# A nanobody against a paralemmin-2-like protein

The surface this nanobody covered was largely helical, with hydrophobic side chains set among polar and charged ones. It belonged to a paralemmin-2-like protein from Euteleosteomorpha, possibly a single domain of it. All structures and binding effects here were computed rather than measured, and may be mistaken.

Target: MIGTPLQRKAPASPEMAEAELHKERLQALAEKRKRQSEIEDKRRQLDDLVLQLQHLKSKAMRERWLLQGTPPGANDEDDGRRRQLEKDEEQGKRLEDTIHRYTHRERRQWG

Starting nanobody: QVQLAETGGGLVQPGGARTLSCAASESISRMYVMGWYRQAPGKPRELVAEIKSDGSISYGDSLKGRFTISRDNAANTVNLQMNNLAPEDTALYYCNAEEYRRYEVYIYWGQGTQVTVSS

A model of the two together, with the target as the first chain:
Amino acid sequence: MIGTPLQRKAPASPEMAEAELHKERLQALAEKRKRQSEIEDKRRQLDDLVLQLQHLKSKAMRERWLLQGTPPGANDEDDGRRRQLEKDEEQGKRLEDTIHRYTHRERRQWG
Amino acid sequence: QVQLAETGGGLVQPGGARTLSCAASESISRMYVMGWYRQAPGKPRELVAEIKSDGSISYGDSLKGRFTISRDNAANTVNLQMNNLAPEDTALYYCNAEEYRRYEVYIYWGQGTQVTVSS
């Protein structure tokens, strides 16, 4: 052990060298496919977040317009609608921040 | 930006019919949904009818099948056929349209057209 360097063993035959090369190609292909799958999963997650944001914004913008001209405190139903609208707008801001972090990190990876 | 123009409002006798039309400055095929809302004097704004891009239609609860919404792609309009009109249908009628672009929702409102049901 002491004073003897570790040596890489050569393949015993041309068939063994070819098998090792084939194994390395299969491993590289598998890693590439795993990376592609991870990219596709992140894109699906982003698409889902965008759909959620779009629907939430639509709901909030419509409700805000419907409530225009209705005084605060006029009745309990309208006050409940205003509270829900505020929650939806806050959730929309949180979704926007989450989407921005996804797209910002993706952009930095490119460049 | 999309501009919406309502036409067809005016004075109508009880029991009468009227068609409101909403013309858009851009293709209505871009819109996820288009529809009609109204505000009667002293009342909150309410949905009258909406039509989505897949053709599905929703009506407001108070209309009892008297109103029909339709899309005319050739004229680039969304129309509201109103039948058997009554004084409670007196209101300012608004057209709206909504489109999605990536992370954004754009919603457009017309200026409104007045329908007055009076003898």

Numbering runs sequentially along each chain, without an antibody scheme. Initially, the binder's CDR3 loop lay along the target from Val50 to Arg62 and reached Ile99 and Thr103, while its framework covered the target's Trp65 and Leu66. A script chose each mutation and applied it to the current lead, the best design so far.

## Step 1: p.Tyr100Gln

In CDR3, p.Tyr100Gln was predicted to be advantageous and became the current lead. Glutamine packed against the target's Gln54, as tyrosine had. The gains lay elsewhere: binder Asn96 hydrogen-bonded to target Arg62, the backbone of binder Arg101 to Gln54, and binder Arg102 formed a salt bridge with target Asp47. A slimmer, polar side chain may have let the loop settle.

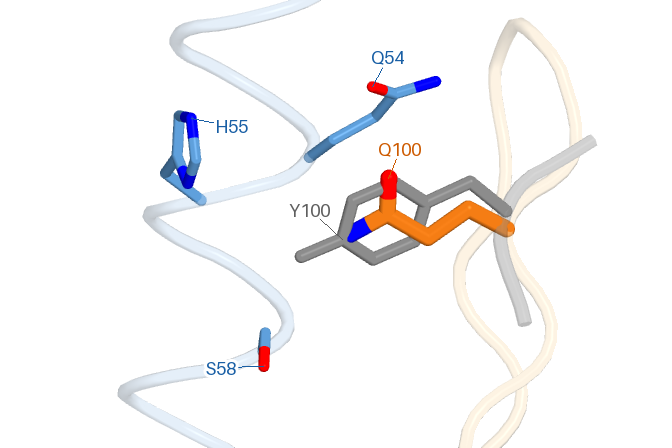
p.Tyr100Gln near target Gln54, His55 and Ser58, with the old side chain gray, the new one orange and target residues blue. These views use one predicted model apiece and draw its polar contacts as dashes; the text follows the consensus of the predictions, so the two can differ.

## Step 2: p.Gln100Phe

At the same position, p.Gln100Phe was inferior by the score. Phenylalanine touched target His55 as well as Gln54, but binder Arg101 lost its backbone hydrogen bond and Arg102 lost target Asp47 and Val50. Both aromatic residues thus trailed glutamine, suggesting that a ring here disturbed its neighbors.

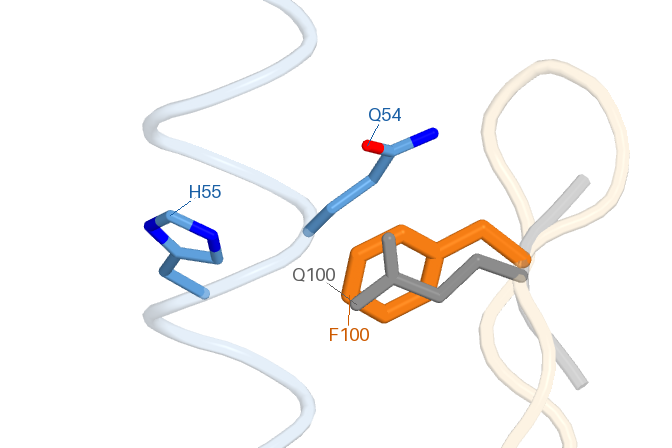
p.Gln100Phe beside target Gln54 and His55.

## Step 3: p.Glu98Arg

The CDR3 charge reversal p.Glu98Arg was expected to hurt badly. Glutamate had hydrogen-bonded to target Ser58 and formed a salt bridge with Arg62. With arginine, no reliable binding pose emerged, plausibly because an attraction had become a repulsion.

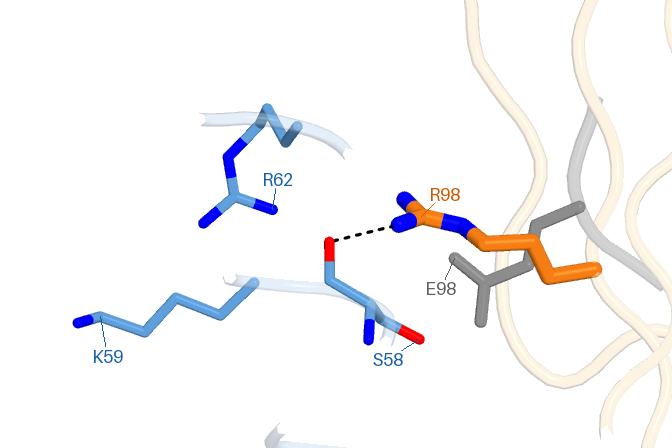
p.Glu98Arg with target Ser58, Lys59 and Arg62.

## Step 4: p.Arg102Gly

p.Arg102Gly, also in CDR3, was predicted to be tolerated, leaving the lead unchanged. Glycine gave up the salt bridge to target Asp47 and the packing on Val50 but kept the backbone hydrogen bond to Gln54. Nearby, binder Arg101 lost its own bond to Gln54, while Tyr103 gained contact with target Leu53. The arginine side chain appeared dispensable.

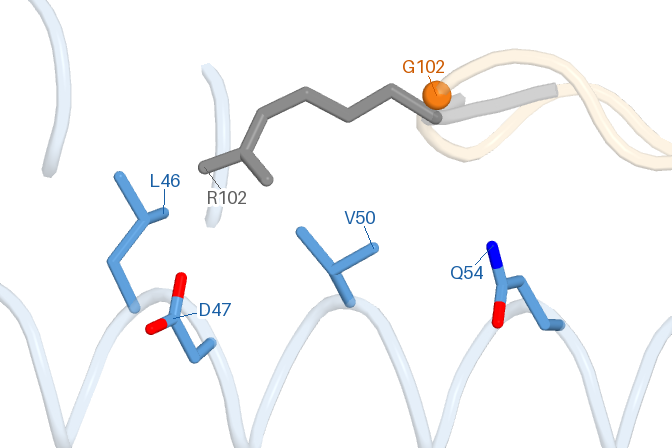
p.Arg102Gly near target Asp47, Val50 and Gln54.

## Step 5: p.Asn96Trp

p.Asn96Trp, at the base of CDR3, was computed to be unfavorable. Tryptophan leaned on target Arg62 where asparagine had hydrogen-bonded to it. Binder Glu50 gained a salt bridge to that arginine, but Tyr37 lost its hydrogen bond, and Val105 and Ile107 lost some packing. The large ring probably crowded the site.

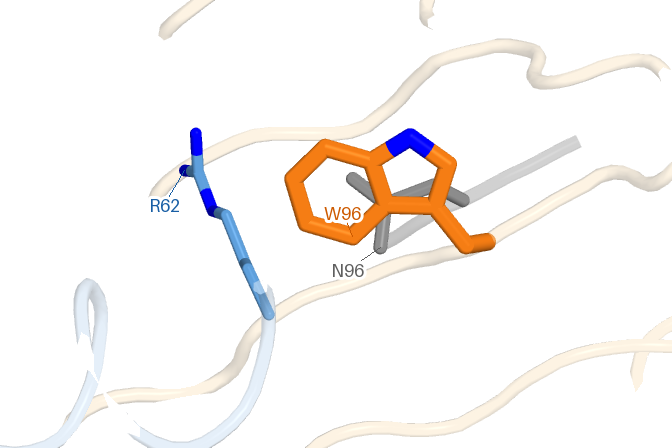
p.Asn96Trp next to target Arg62.

## Step 6: p.Glu98Tyr

The prediction for p.Glu98Tyr was severely damaging, and the complex could not be modelled with confidence. Tyrosine could not reproduce glutamate's salt bridge to target Arg62, and its bulk may have fitted poorly beside Ser58. Evidently, trouble here did not require a positive charge.

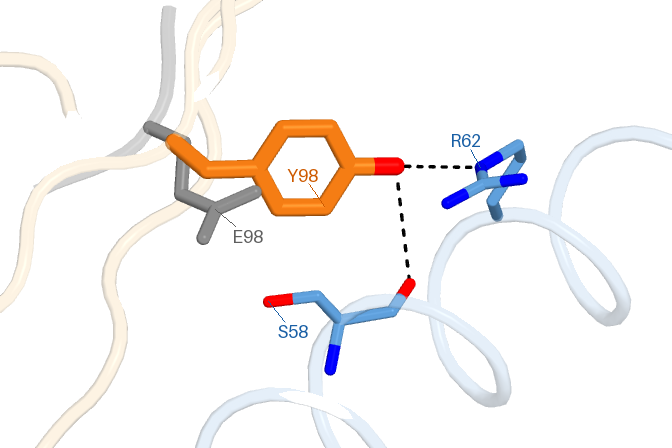
p.Glu98Tyr with target Ser58 and Arg62.

## Step 7: p.Glu104Tyr

By the score, p.Glu104Tyr was far inferior. This CDR3 glutamate had formed a salt bridge with target Lys57, and tyrosine yielded no dependable pose. Either the lost charge or the added ring could have been responsible.

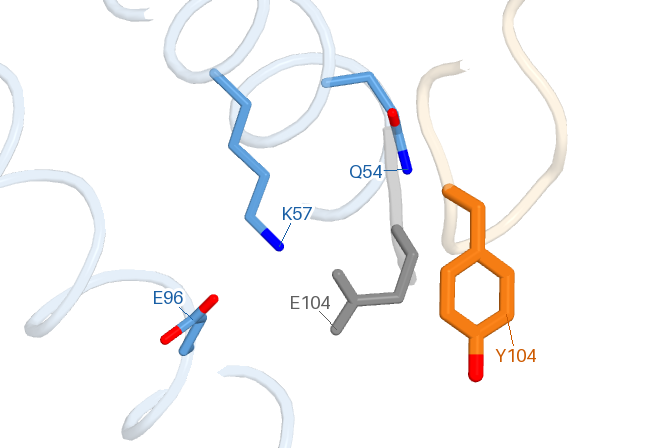
p.Glu104Tyr near target Gln54, Lys57 and Glu96.

## Step 8: p.Tyr32Arg

In CDR1, p.Tyr32Arg was computed to be neutral and was not kept. Tyrosine had made no consistent contact with the target. Arginine brought a positive charge near target Arg62, apparently at little cost in this peripheral position.

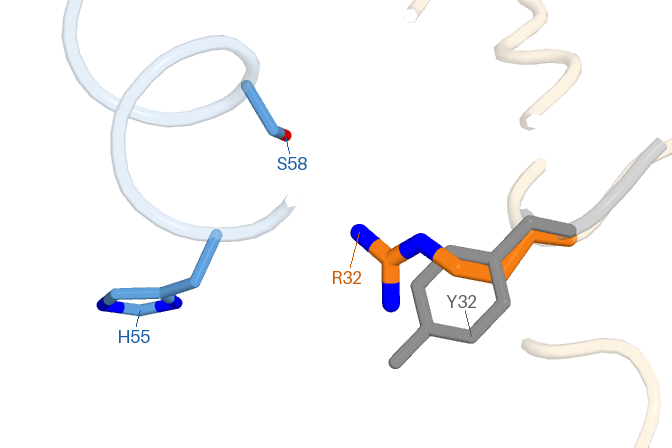
p.Tyr32Arg near target His55 and Ser58.

## Step 9: p.Tyr103Ile

The CDR3 mutation p.Tyr103Ile was expected to help, and it joined Gln100 in the current lead. Tyrosine had rested on target Val50 and Ile99. Isoleucine packed against target Leu53, Glu96 and Ile99 and kept the backbone hydrogen bond to Lys57. Binder Arg101 lost its bond to target Gln54, and Arg102 its contact with Val50. A compact, branched hydrocarbon seemingly fitted this largely hydrophobic patch well enough to outweigh those losses.

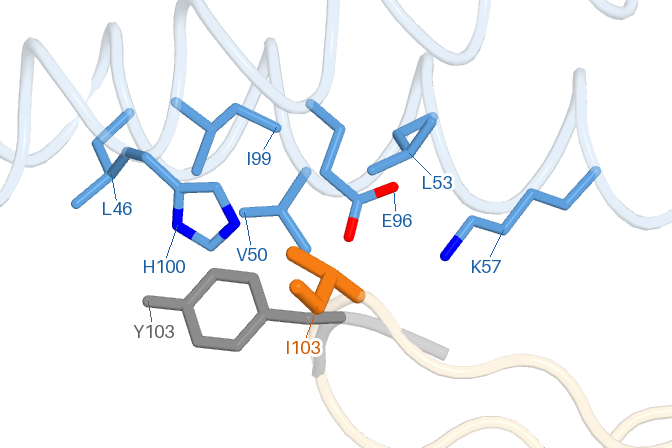
p.Tyr103Ile among target Val50, Leu53, Lys57, Glu96 and Ile99.

## Step 10: p.Val105Gly

p.Val105Gly was computed to be strongly unfavorable. In CDR3, valine had nestled among target Gln54, Lys57, Ser58 and Met61, a surface that glycine only grazed. Binder Tyr37 and Asn96 traded their hydrogen bonds to target Arg62 for packing, Gln100 left target Gln54, and Tyr32 met target His55. Removing the side chain probably left a gap and loosened the loop.

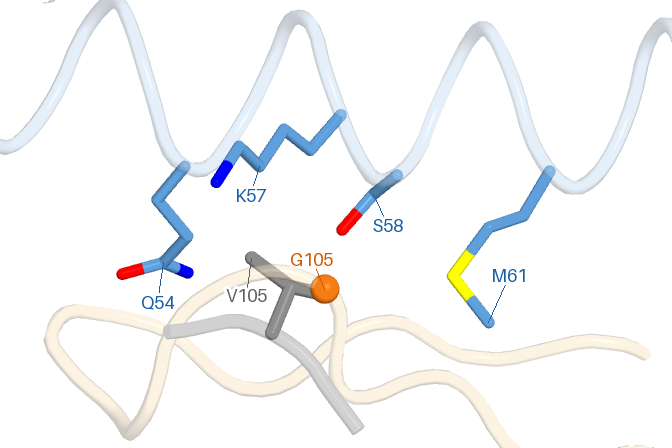
p.Val105Gly with target Gln54, Lys57, Ser58 and Met61.

## Step 11: p.Glu98Thr

p.Glu98Thr was predicted to be damaging, though less so than arginine or tyrosine had been. Threonine hydrogen-bonded to target Arg62, but the salt bridge and the bond to Ser58 were gone, and binder Ile103 lost contact with target Glu96. A short, neutral side chain seemed only a partial substitute for the carboxylate.

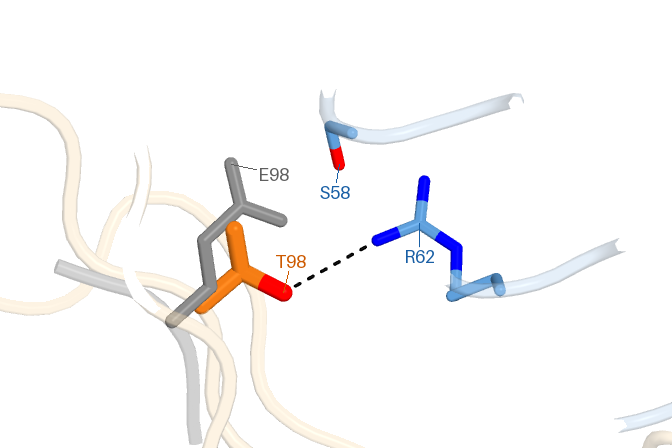
p.Glu98Thr beside target Ser58 and Arg62.

## Step 12: p.Ile103Glu

With p.Ile103Glu came a design far inferior by the score, with no trustworthy pose. Isoleucine had packed on target Leu53, Glu96 and Ile99. Glutamate would have pressed a charge against hydrophobic residues and near another acid, a likely reason for the drop.

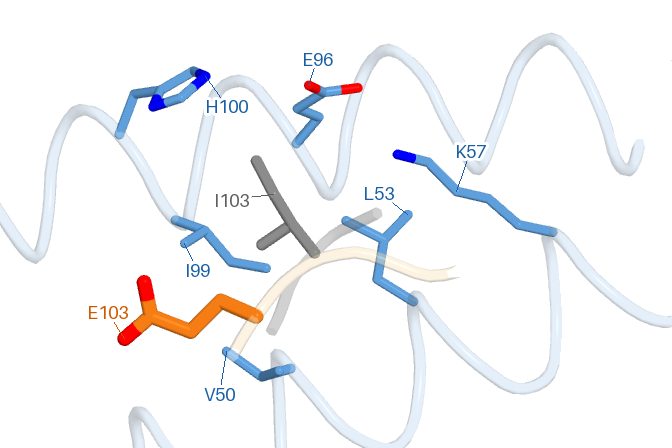
p.Ile103Glu laid onto the earlier design's pose, among target Leu53, Lys57, Glu96 and Ile99.

## Step 13: p.Arg102Lys

The conservative p.Arg102Lys was expected to make little difference and was not adopted. By now, arginine's only contact was its backbone hydrogen bond to target Gln54, which lysine preserved. As with glycine, the main chain seemed to be what counted.

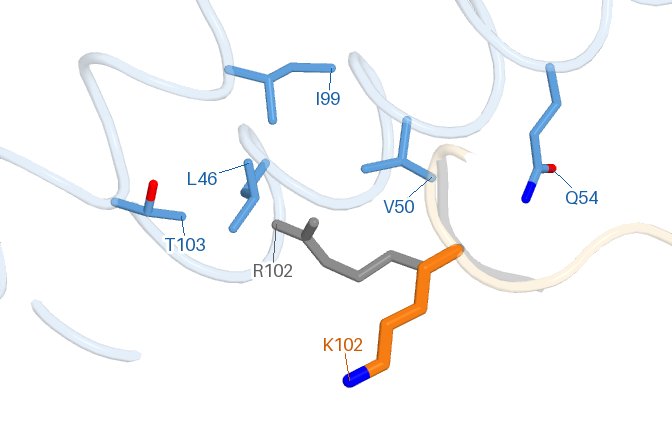
p.Arg102Lys near target Val50, Gln54 and Ile99.

## Step 14: p.Val33Leu

p.Val33Leu in CDR1 was predicted to be tolerated, and the lead stood. Valine and leucine each merely brushed target Arg62, so the extra carbon had little to act on.

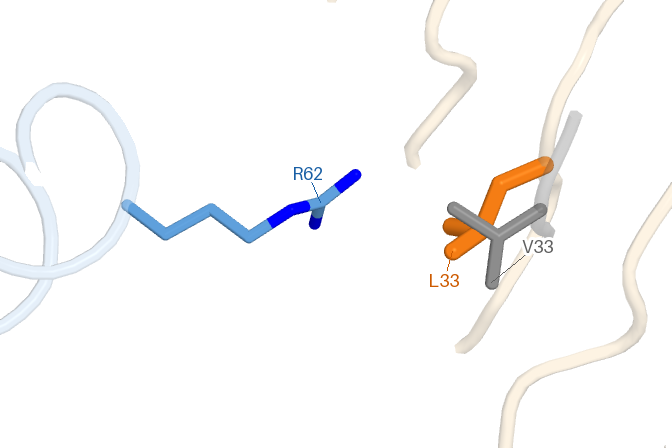
p.Val33Leu near target Arg62.

## Step 15: p.Asn96Thr

The score put p.Asn96Thr about level with the current lead, which kept asparagine. Threonine lost the hydrogen bond to target Arg62 and scarcely reached it, while binder Arg102 regained target Val50. That bond therefore looked optional, making bulk the likelier problem with tryptophan.

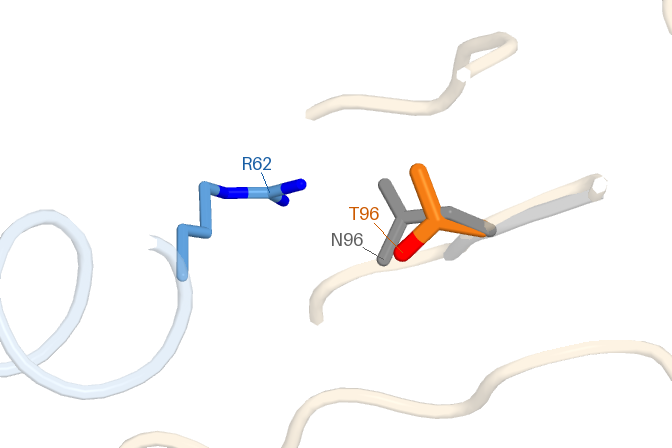
p.Asn96Thr next to target Arg62.

## Step 16: p.Ile107Leu

Late in CDR3, p.Ile107Leu was computed to be neutral and was not carried forward. Both isomers packed against target Met61 and Arg62, suggesting that their branching mattered little here.

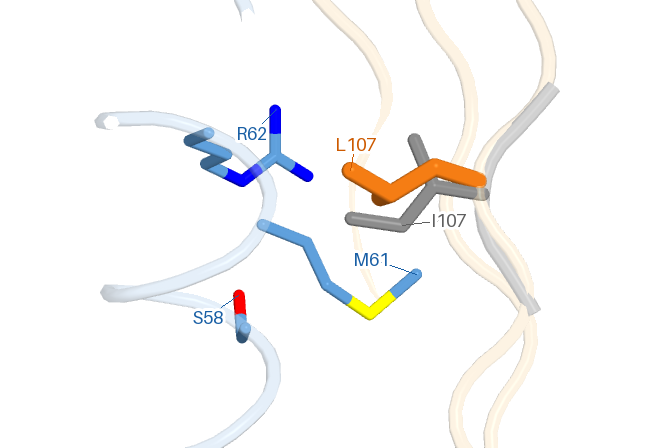
p.Ile107Leu with target Ser58, Met61 and Arg62.

## Step 17: p.Val105Thr

p.Val105Thr was expected to hurt, though less than glycine. Threonine kept valine's packing on target Lys57 and Met61 but lost Gln54 and Ser58. Binder Glu98 picked up packing on Ser58 and Arg102 on Val50, while Ile103 lost target Glu96. Since the two side chains are similar in shape, exchanging a methyl for a hydroxyl was the probable cost.

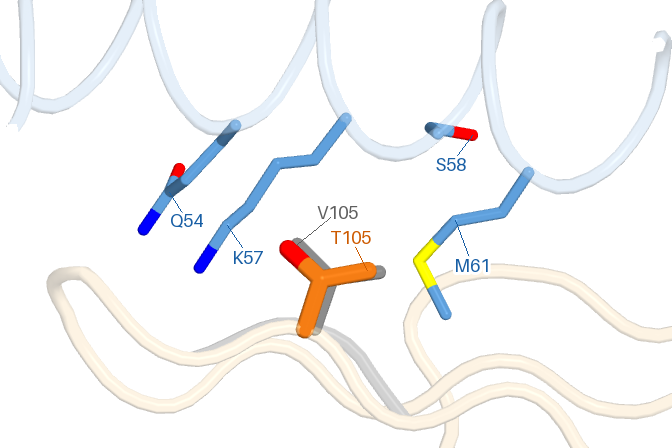
p.Val105Thr among target Gln54, Lys57, Ser58 and Met61.

## The final design

The best design came from step 9 and carried p.Tyr100Gln and p.Tyr103Ile. It was far superior to the start by the score, although its predicted interface was only moderately confident.

Final nanobody: QVQLAETGGGLVQPGGARTLSCAASESISRMYVMGWYRQAPGKPRELVAEIKSDGSISYGDSLKGRFTISRDNAANTVNLQMNNLAPEDTALYYCNAEEQRRIEVYIYWGQGTQVTVSS

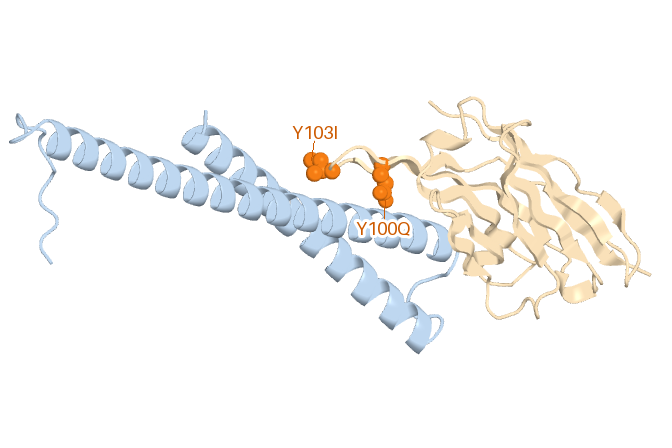
The final complex, with the target pale blue, the binder pale orange and the side chains that differ from the start as orange spheres.

## What this target wants from a binder

The predictions favored an interface carried by CDR3, with branched hydrophobic side chains at two binder positions: Ile103 against target Leu53 and Ile99, and Val105 among target Gln54, Lys57, Ser58 and Met61. They also favored binder Glu98 facing target Ser58 and Arg62, and glutamine over aromatics at binder position 100. Binder Glu104 was preferred to tyrosine, though the reason remained uncertain: in the final model it lacked its salt bridge and sat near the like-charged target Glu96.

The binder's framework residues Tyr37, Arg45, Tyr94 and Trp109 covered target Trp65 but were never varied. Binder positions 32, 33, 102 and 107 accepted the substitutions tried, and 96 accepted a small polar residue.

The changes to avoid, by these predictions, were bulky rings at binder positions 96, 100 and 104, loss of the acid at 98, a negative charge at 103, and shrinking or adding polarity to Val105.